Designing a minibinder against a Burkholderia transporter

How can a small protein grip a helix that offers mostly small or nonpolar side chains, bordered by arginines? It has to cover a shallow, greasy surface while accommodating the positive charges beside it. The target here is a transporter from an unclassified Burkholderia, possibly just one domain of it, and the binder is a helical minibinder of 71 residues. All structures and binding effects are computed from modelled interfaces, not measured.

Target sequence: MLSCAWIATPRYASAEEGTRAKLASQASAVGGQIRDATLACRVRAALVAERGLASGDIDVQVRDRVVELTGNVPDERQRASAIRVAHDVSGVSGVRDKLQIRRK

Starting binder: GNDLIKKILKILEKVSKKFEKMPKDDKKMKKIAKLLDKLGDLAEKVEENGMSDEVEEELEDIIKKLEKLID

Predicted complex (target, then binder):
């Protein structure tokens, strides 16, 4: 049971030379771009739908399933609401809050 | 190719901007949400298996449907 795949596992030397590793990386990158753009769109929809949240000055970007919120909200309750809403979207792994509070 | 990816990113940006102008509980928002769910599933397939002719056709179909909904 101690004879694991580690003995049979090639070191990353083949990845450094390999066209195969490059092709896999390119396919993963394309899928990731579509995924993150789709998540950003879904987060935007959720923010707009949230009652009591002024979402018009919130900007949403997603990278590697992590949502970054920038821009302005009127108060701390709405900042907390925006973070919660973004975090609750399926597929979001984390939220980076960079919102500023701008009172009216 | 790259043209398809650019189209997808462009339509998603347009959809995102359109949400600010849509009434809540709009029928179009529900249809868009279903298409985005499908798009998320296709994105996972591309991550795992790469782009295929079948996935390309499904992506193009989603783009056309989204364009109609936000037009």
């Amino acid at each position: 049971m101690l004879s694991c795949a580690w003995i049979a596992t090639p070191r990353y030397a083949s990845a450094e030379e390999g066209t195969r590793a490059k092709l896999a990386s390119q396919a993963s990158a394309v899928g990731g771009q579509i995924r993150d753009a789709t998540l950003a769109c879904r987060v935007r929809a959720a923010l707009v739908a949230e009652r009591g949240l002024a979402s018009g000055d919130i900007d949403v970007q997603v990278r590697d399933r992590v949502v970054e919120l920038t821009g302005n909200v009127p108060d701390e309750r709405q900042r907390a609401s925006a973070i919660r809403v973004a975090h609750d979207v399926s597929g979001v792994s984390g939220v980076r809050d960079k919102l500023q509070i701008r009172r009216k | 190719g790259n043209d398809l990816i650019k189209k997808i990113l462009k339509i998603l940006e347009k959809v995102s901007k359109k949400f600010e102008k849509m009434p809540k509980d709009d029928k179009k928002m529900k249809k868009i949400a279903k298409l985005l769910d499908k798009l998320g599933d296709l994105a996972e397939k591309v991550e795992e298996n790469g782009m295929s002719d079948e996935v390309e056709e499904e992506l193009e179909d989603i783009i056309k449907k989204l364009e109609k909904l936000i037009d």

In the starting model, the binder's first two helices lie against the target helix from Val30 to Val48. Binder Ile5, Ile8, Leu12, Val15, Phe19, Leu36, Leu39, Ala43 and Val46 supply nonpolar contacts, while Glu20 pairs with target Arg44, and Glu47 with target Arg35 and Arg65. Every substitution is in the binder, and each mutant is made from and compared with the current lead, initially this design.

1. What do F19I, E20Q and M29F do to the starting design? Result: predicted binding is stronger, and this mutant becomes the current lead. At position 19 in the first helix, isoleucine keeps phenylalanine's contacts with target Arg44 and Ala45 but exchanges Cys41 for Val48. Gln20 replaces the salt bridge to target Arg44 with a hydrogen bond and packing. In the second helix, Phe29 rests on target Ala45, which methionine only grazed. Better nonpolar coverage may explain the gain, though no substitution is tested alone.

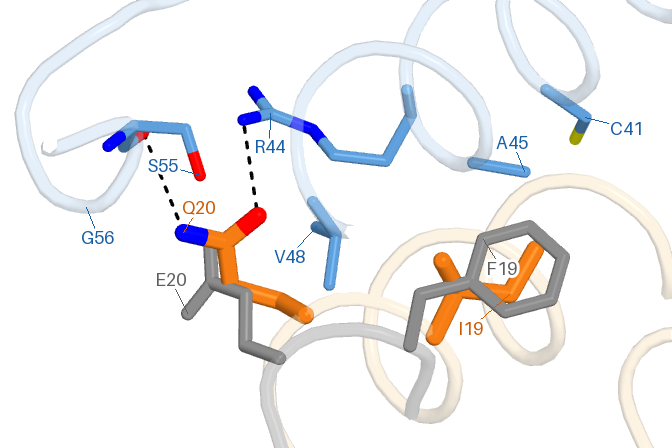
F19I and E20Q near target Arg44, Ala45 and Val48, with old side chains gray, new ones orange and target residues blue. Dashes in these pictures mark polar contacts in a single prediction; some don't hold up in repeat predictions, and the text doesn't count them.

2. How does the lead respond to S16L, K27R and L36N? Result: predicted binding weakens, so the lead stays. Leu16 reaches target Ala40, Cys41 and Arg44, where serine offered little, and position 27 makes no lasting contact either way. Asn36 hydrogen-bonds to the backbone of target Thr38 but gives up leucine's contacts with Cys41 and Arg42. A polar amide on this nonpolar patch is a plausible cost, and it could mask a benefit from Leu16.

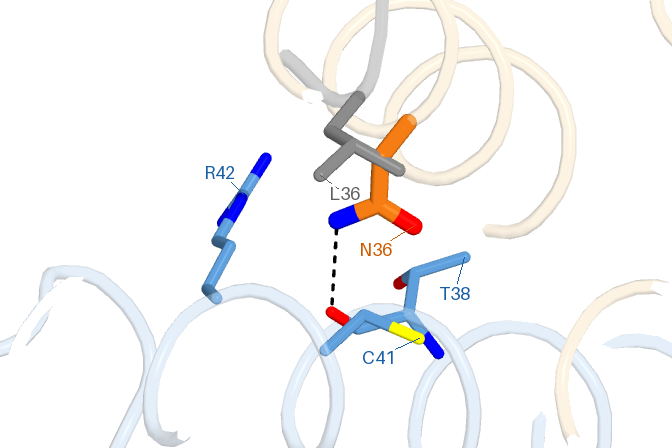
L36N beside target Thr38, Cys41 and Arg42.

3. What follows from Q20Y, K24M and D37Q? Result: the mutant is predicted to bind more weakly and is set aside. Tyr20 still hydrogen-bonds to target Arg44 and also reaches Gly56 and the Ile58 backbone. However, Met24, in the loop, loses lysine's hydrogen bonds to the backbone of target Val48 and Glu50, and Gln37 reduces a salt bridge with target Arg42 to a hydrogen bond. These polar losses may outweigh tyrosine's reach.

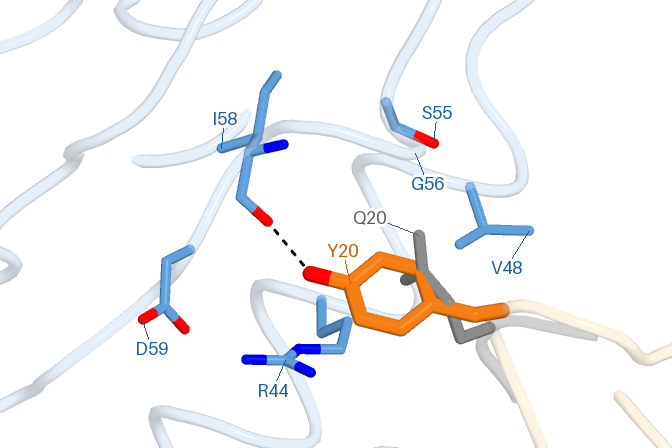
Q20Y near target Arg44, Gly56 and Ile58.

4. How do L12N, F29I and E47K fare together? Result: weaker predicted binding leaves the lead unchanged. Asn12 retains leucine's contacts with target Ala37 and Cys41 and hydrogen-bonds to Thr38, but brings a polar group into a greasy area. Ile29 only brushes the target Ala45 that phenylalanine covered. Lys47 gains a hydrogen bond to target Ser28, yet loses the salt bridges to Arg35 and Arg65 and puts a positive charge near Arg35. Any of these could contribute.

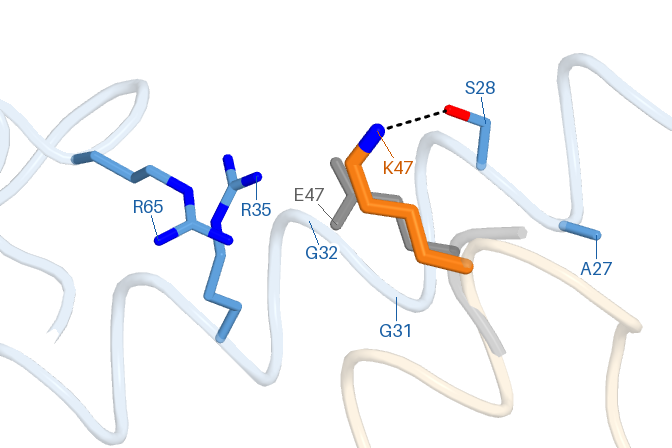
E47K among target Ser28, Arg35 and Arg65.

5. What is the effect of V15I, K24P and D53E? Result: binding is predicted to strengthen, and the mutant takes over as the current lead. Pro24 keeps the loop against target Ala49 without lysine's hydrogen bonds. Neither Ile15 nor Glu53, in the third helix, touches the target consistently, and binder Ile19 and Leu36 lose contact with target Val48 and Thr38, respectively. The contacts do not explain the gain.

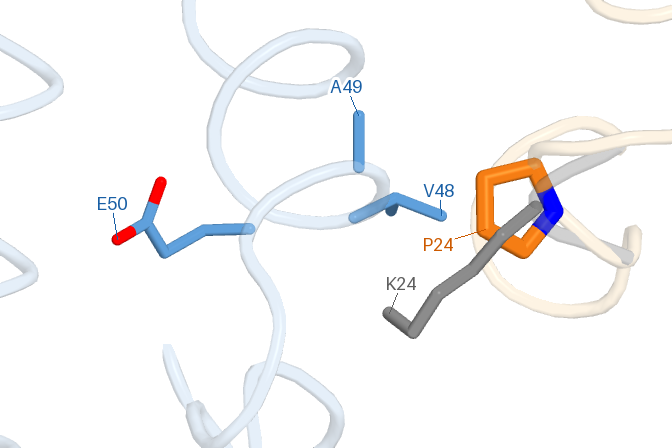
K24P beside target Val48, Ala49 and Glu50.

6. What happens with L36I, A43G and E47L, all in the second helix? Result: predicted binding is much weaker, and the lead is kept. Ile36 still meets target Cys41 but trades Arg42 for Thr38. Gly43 lacks the methyl group that sat against target Ile34 and Arg35, and glycine also tends to loosen helices. Leu47 lies against target Arg35 but cannot replace glutamate's salt bridges to Arg35 and Arg65.

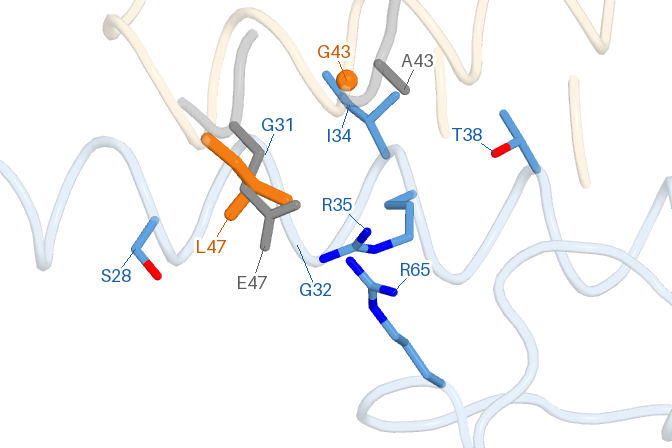
E47L and A43G near target Ile34, Arg35 and Arg65.

7. Where do S16L, P24A and E47D take the design? Result: predicted binding is stronger, making this the current lead. Leu16 covers target Ala40, Cys41 and Arg44, which serine largely left open, and adds a backbone hydrogen bond with Arg44. The shorter Asp47 preserves the salt bridges to target Arg35 and Arg65, while Ala24 only skims the target Ala49 that proline touched. Binder Gln20 now reaches target Gly56 and the Ile58 backbone. Leu16 is a plausible contributor, although its presence in mutant 2 shows that it guarantees nothing.

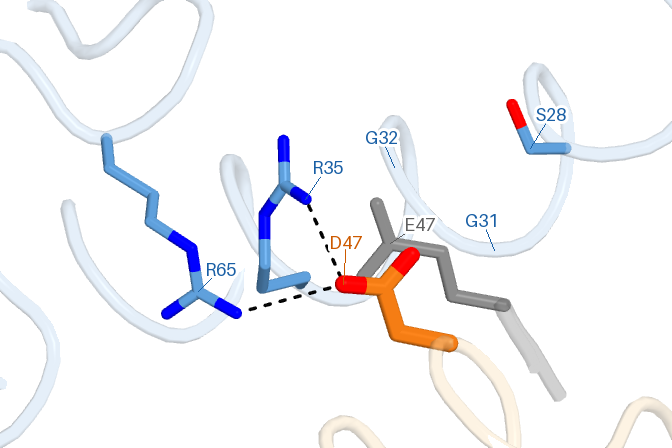
E47D beside target Arg35 and Arg65.

8. What comes of K21T, L36F and G40Q? Result: predicted binding falls sharply, and the lead stands. The model cannot place this mutant reliably, so its contacts are unknown. In the lead, Lys21 makes no regular contact, Leu36 touches target Cys41, and binder Gly40 lies close to target Thr38 and Arg42. Larger side chains at 36 and 40 may hold the helices apart.

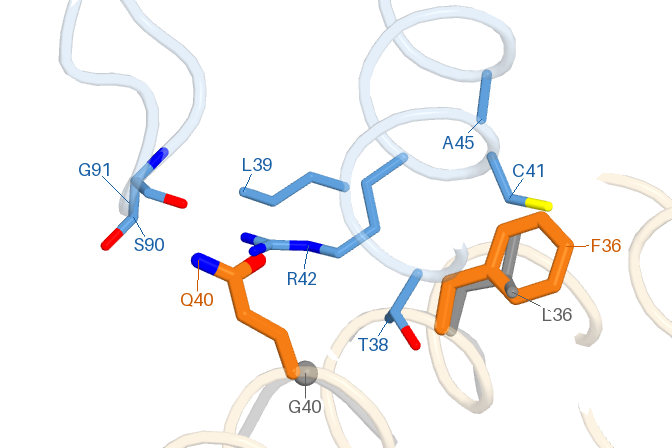
L36F and G40Q, overlaid on the lead's pose, near target Thr38, Cys41 and Arg42.

9. How does the design take L12W, I15V and G40W? Result: the prediction is for far weaker binding, so none is kept. No dependable arrangement emerges. The lead's Leu12 fits against target Ala37 and Cys41, with Ile15 also at Cys41. Valine at 15 was present in earlier leads, so suspicion falls more on the tryptophans, which probably need more room than positions 12 and 40 offer.

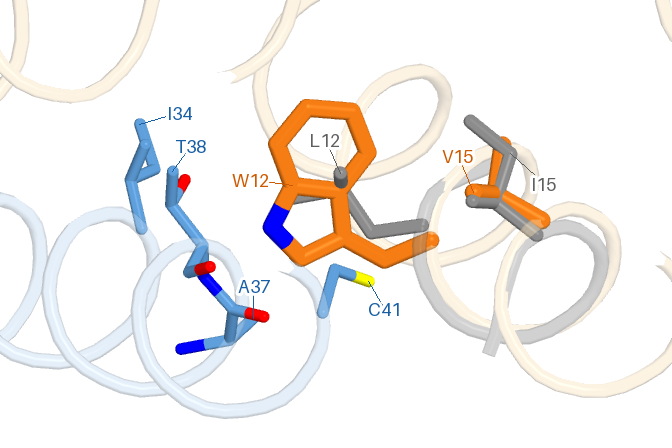
L12W and I15V, overlaid on the lead's pose, near target Ile34, Ala37 and Cys41.

10. What about I8V, K17R and A43P? Result: this mutant has much weaker predicted binding and is dropped. Val8 keeps isoleucine's contact with target Ile34, and position 17 loses only a glancing touch on target Arg44. Pro43 retains target Arg35 but loses Ile34, while binder Glu44 and Asp47 lose their salt bridges to target Arg65. Proline may distort the second helix and displace these acids.

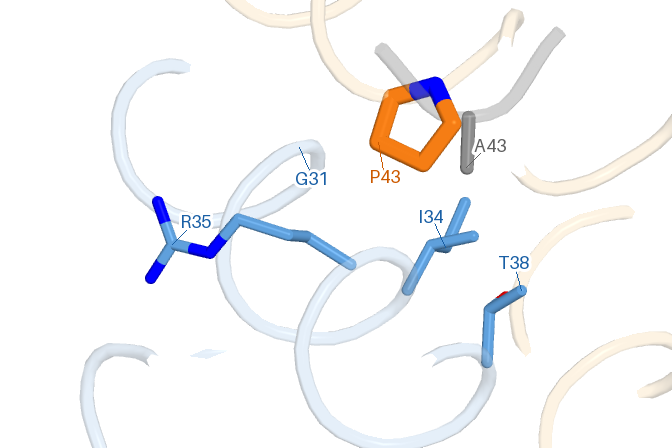
A43P beside target Ile34 and Arg35.

11. What do I5L, Q20R and A24M change? Result: predicted binding is weaker, and the lead remains. Leu5 touches target Val30 and Ile34 as isoleucine did, and Met24 reaches target Ala49 and Arg51. Arg20 gains a salt bridge to target Asp59, but replaces glutamine's hydrogen bond to target Arg44 with a close approach of like charges. That repulsion may cancel the new pairing.

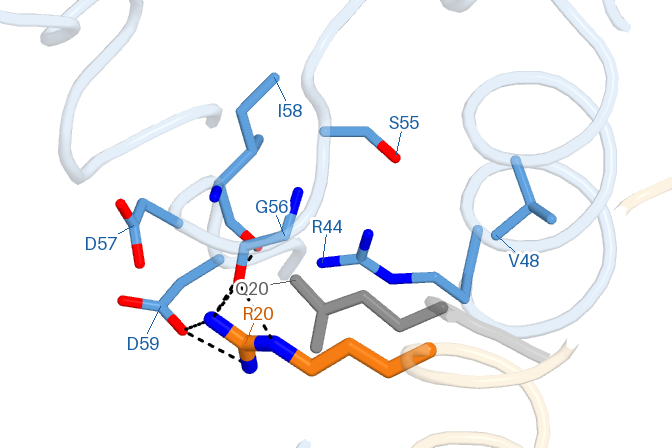
Q20R near target Arg44, Ile58 and Asp59.

12. What is the outcome of L39T, V46L and D47G? Result: a large drop in predicted binding rules out this mutant. Thr39 only grazes target Thr38, where leucine made firm contact. Leu46 reaches target Val30, which valine did not in the lead, but Gly47 abandons the salt bridges to target Arg35 and Arg65. Lost charge pairing and thinner packing are both likely costs.

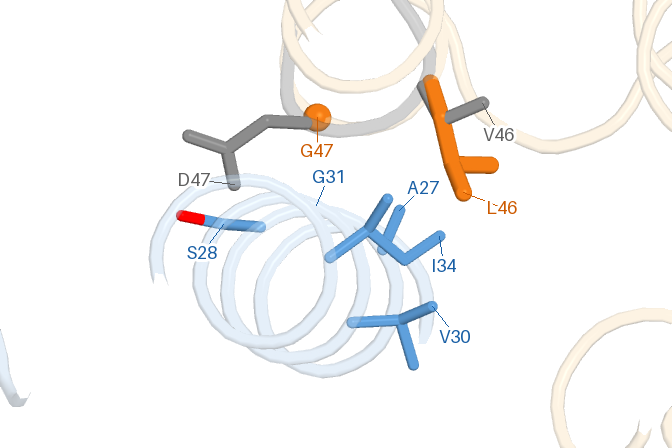
D47G and V46L near target Ser28, Val30 and Gly31, with the old binder overlaid on the new pose.

13. How do L9F, L12K and K21I affect the complex? Result: binding is predicted to be far weaker, and the lead holds. The binder shifts on the target. Phe9 adds target Val30 to leucine's contact with Gln33, and Ile21 remains off the interface. Lys12 leaves target Cys41, lying along Gln33, Ile34 and Ala37 and hydrogen-bonding to Gln33. Moving its charge away from a nonpolar spot may drive the shift, which also separates binder Ile15 from target Cys41.

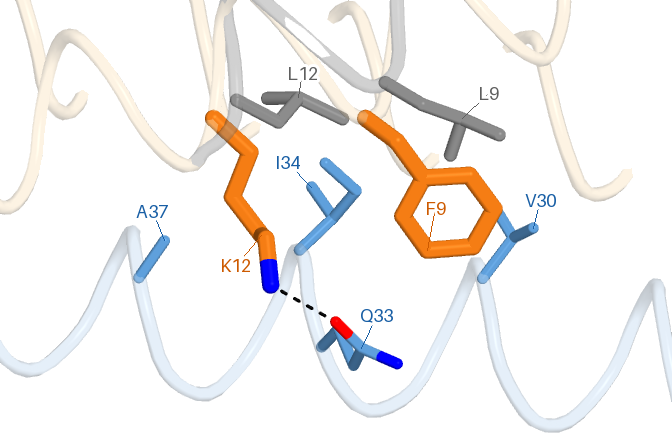
L12K and L9F near target Val30, Gln33 and Ala37, with the old binder overlaid on the new pose.

14. What happens under L16V, L36Y and A43S? Result: predicted binding weakens greatly, so the lead is retained. With the mutant's placement uncertain, only the old contacts offer clues. Val16 may not span target Ala40, Cys41 and Arg44 as leucine does, Tyr36 may crowd target Cys41, and Ser43 brings a hydroxyl to the nonpolar contact with target Ile34.

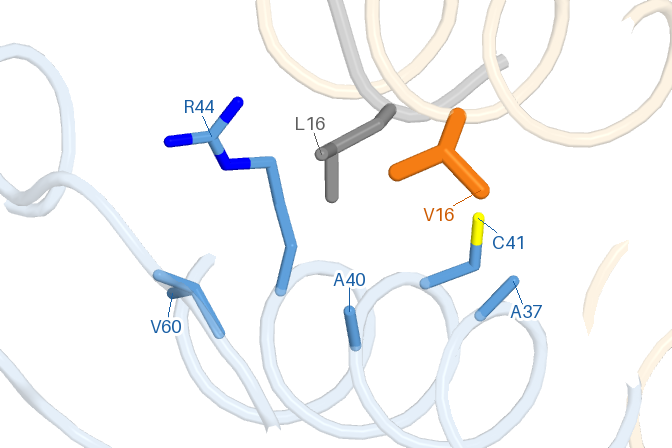
L16V, overlaid on the lead's pose, near target Ala40, Cys41 and Arg44.

15. How does a mutant with I15L, L16W and L39G compare? Result: it is predicted to bind far more weakly and is discarded. The model finds no trustworthy fit. The lead's Ile15 and Leu16 both meet target Cys41, where a reshaped side chain and a bulky indole could disrupt packing. Gly39 removes the side chain that covered target Thr38.

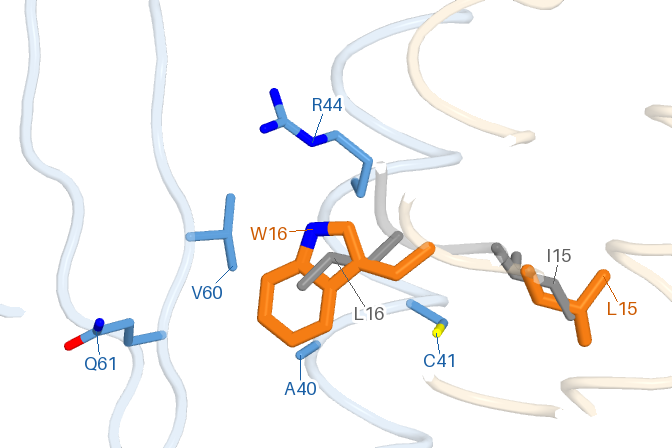
L16W and I15L near target Ala40, Cys41 and Arg44.

16. What do I8F, I19V and L36F bring? Result: much weaker predicted binding leaves the lead in place. The docking is again unreliable. Rings replace the aliphatic side chains that met target Ile34 and Cys41, while Val19 shortens the one against target Arg44 and Ala45. L36F also appears in mutant 8, which strengthens the suspicion against it without isolating it.

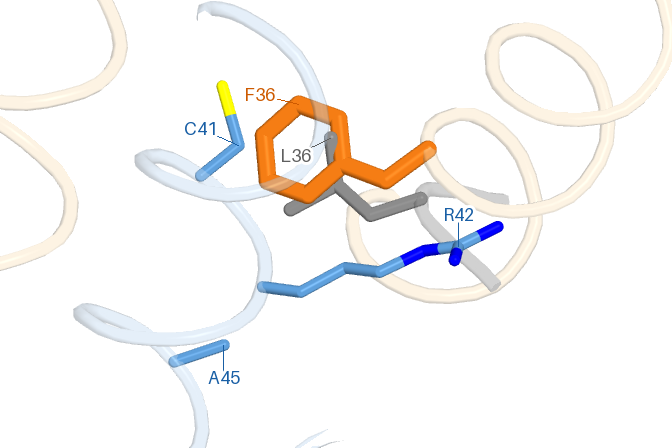
L36F beside target Cys41, Arg42 and Ala45.

17. What is the verdict on I8V, F29Y and L36R? Result: predicted binding drops steeply, and the lead is unchanged. No convincing complex forms in the model. Val8 could still reach target Ile34 in mutant 10. Tyr29 adds a hydroxyl to the ring covering target Ala45, Val48 and Ala49, and Arg36 replaces leucine's contact with target Cys41 by a positive group that target Arg42 may repel.

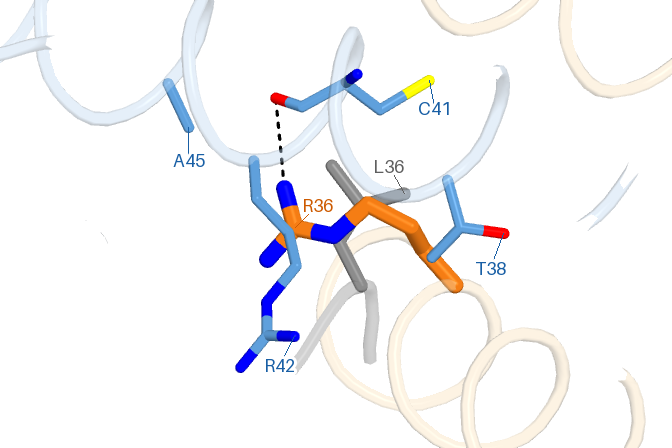
L36R near target Thr38, Cys41 and Arg42.

18. What results from L16G, K17E and L39P? Result: the mutant is far weaker in predicted binding and is not adopted. Gly16 loses leucine's packing across target Ala40, Cys41 and Arg44, along with the backbone hydrogen bond. Glu17, like lysine, only brushes target Arg44. Pro39 still touches target Thr38, but glycine and proline may each destabilize their helix.

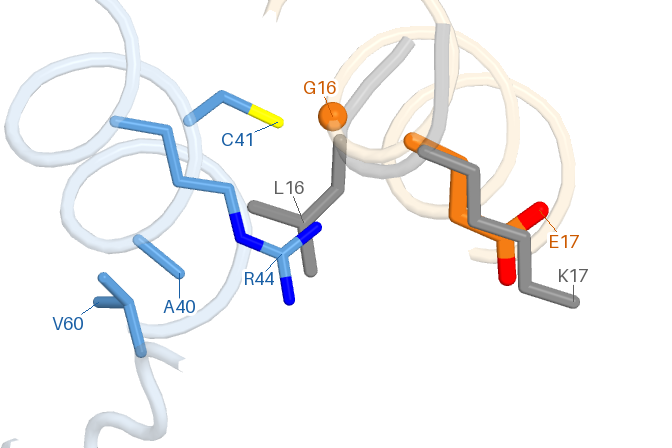
L16G and K17E near target Ala40, Cys41 and Arg44.

The best design is mutant 7, which carries V15I, S16L, F19I, E20Q, K24A, M29F, E47D and D53E relative to the start. Its predicted binding is far stronger than the starting design's, and its interface is modelled with confidence.

Final binder: GNDLIKKILKILEKILKKIQKMPADDKKFKKIAKLLDKLGDLAEKVDENGMSEEVEEELEDIIKKLEKLID

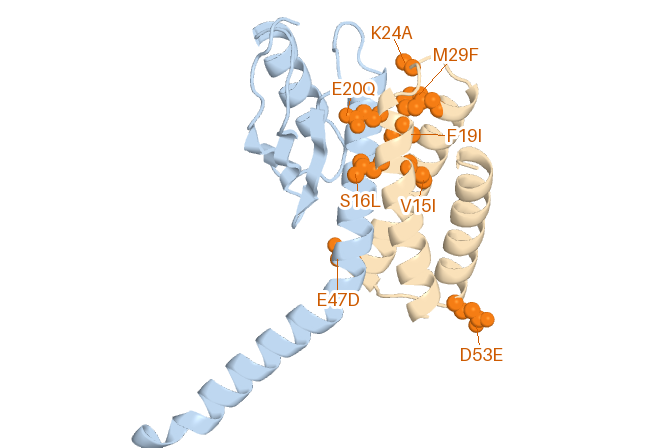
The final complex, with the target pale blue, the binder pale orange and side chains that differ from the start shown as orange spheres.

What does this target want from a binder? The predictions favor medium-sized aliphatic side chains along its helix: binder Ile5 and Ile8 at target Ile34, Leu12, Ile15, Leu16 and Leu36 around target Cys41, Leu39 at target Thr38, and Ile19 at target Arg44 and Ala45. A ring suits binder position 29, over target Ala45, Val48 and Ala49, while binder Gly40 and Ala43 appear to need their small size. At the edges, the models favor acids at binder positions 37, 44 and 47, facing target Arg42, Arg65 and Arg35, and a neutral hydrogen-bonding Gln20 beside target Arg44.

The predictions argue against positive charges near those arginines, polar or bulky replacements at binder positions 12 and 36, and new glycines or prolines within the contacting helices. Every mutant that replaces Leu36 or Ala43, or removes the acid at 47, has weaker predicted binding. Because substitutions always come in groups, these preferences are inferences from recurring patterns.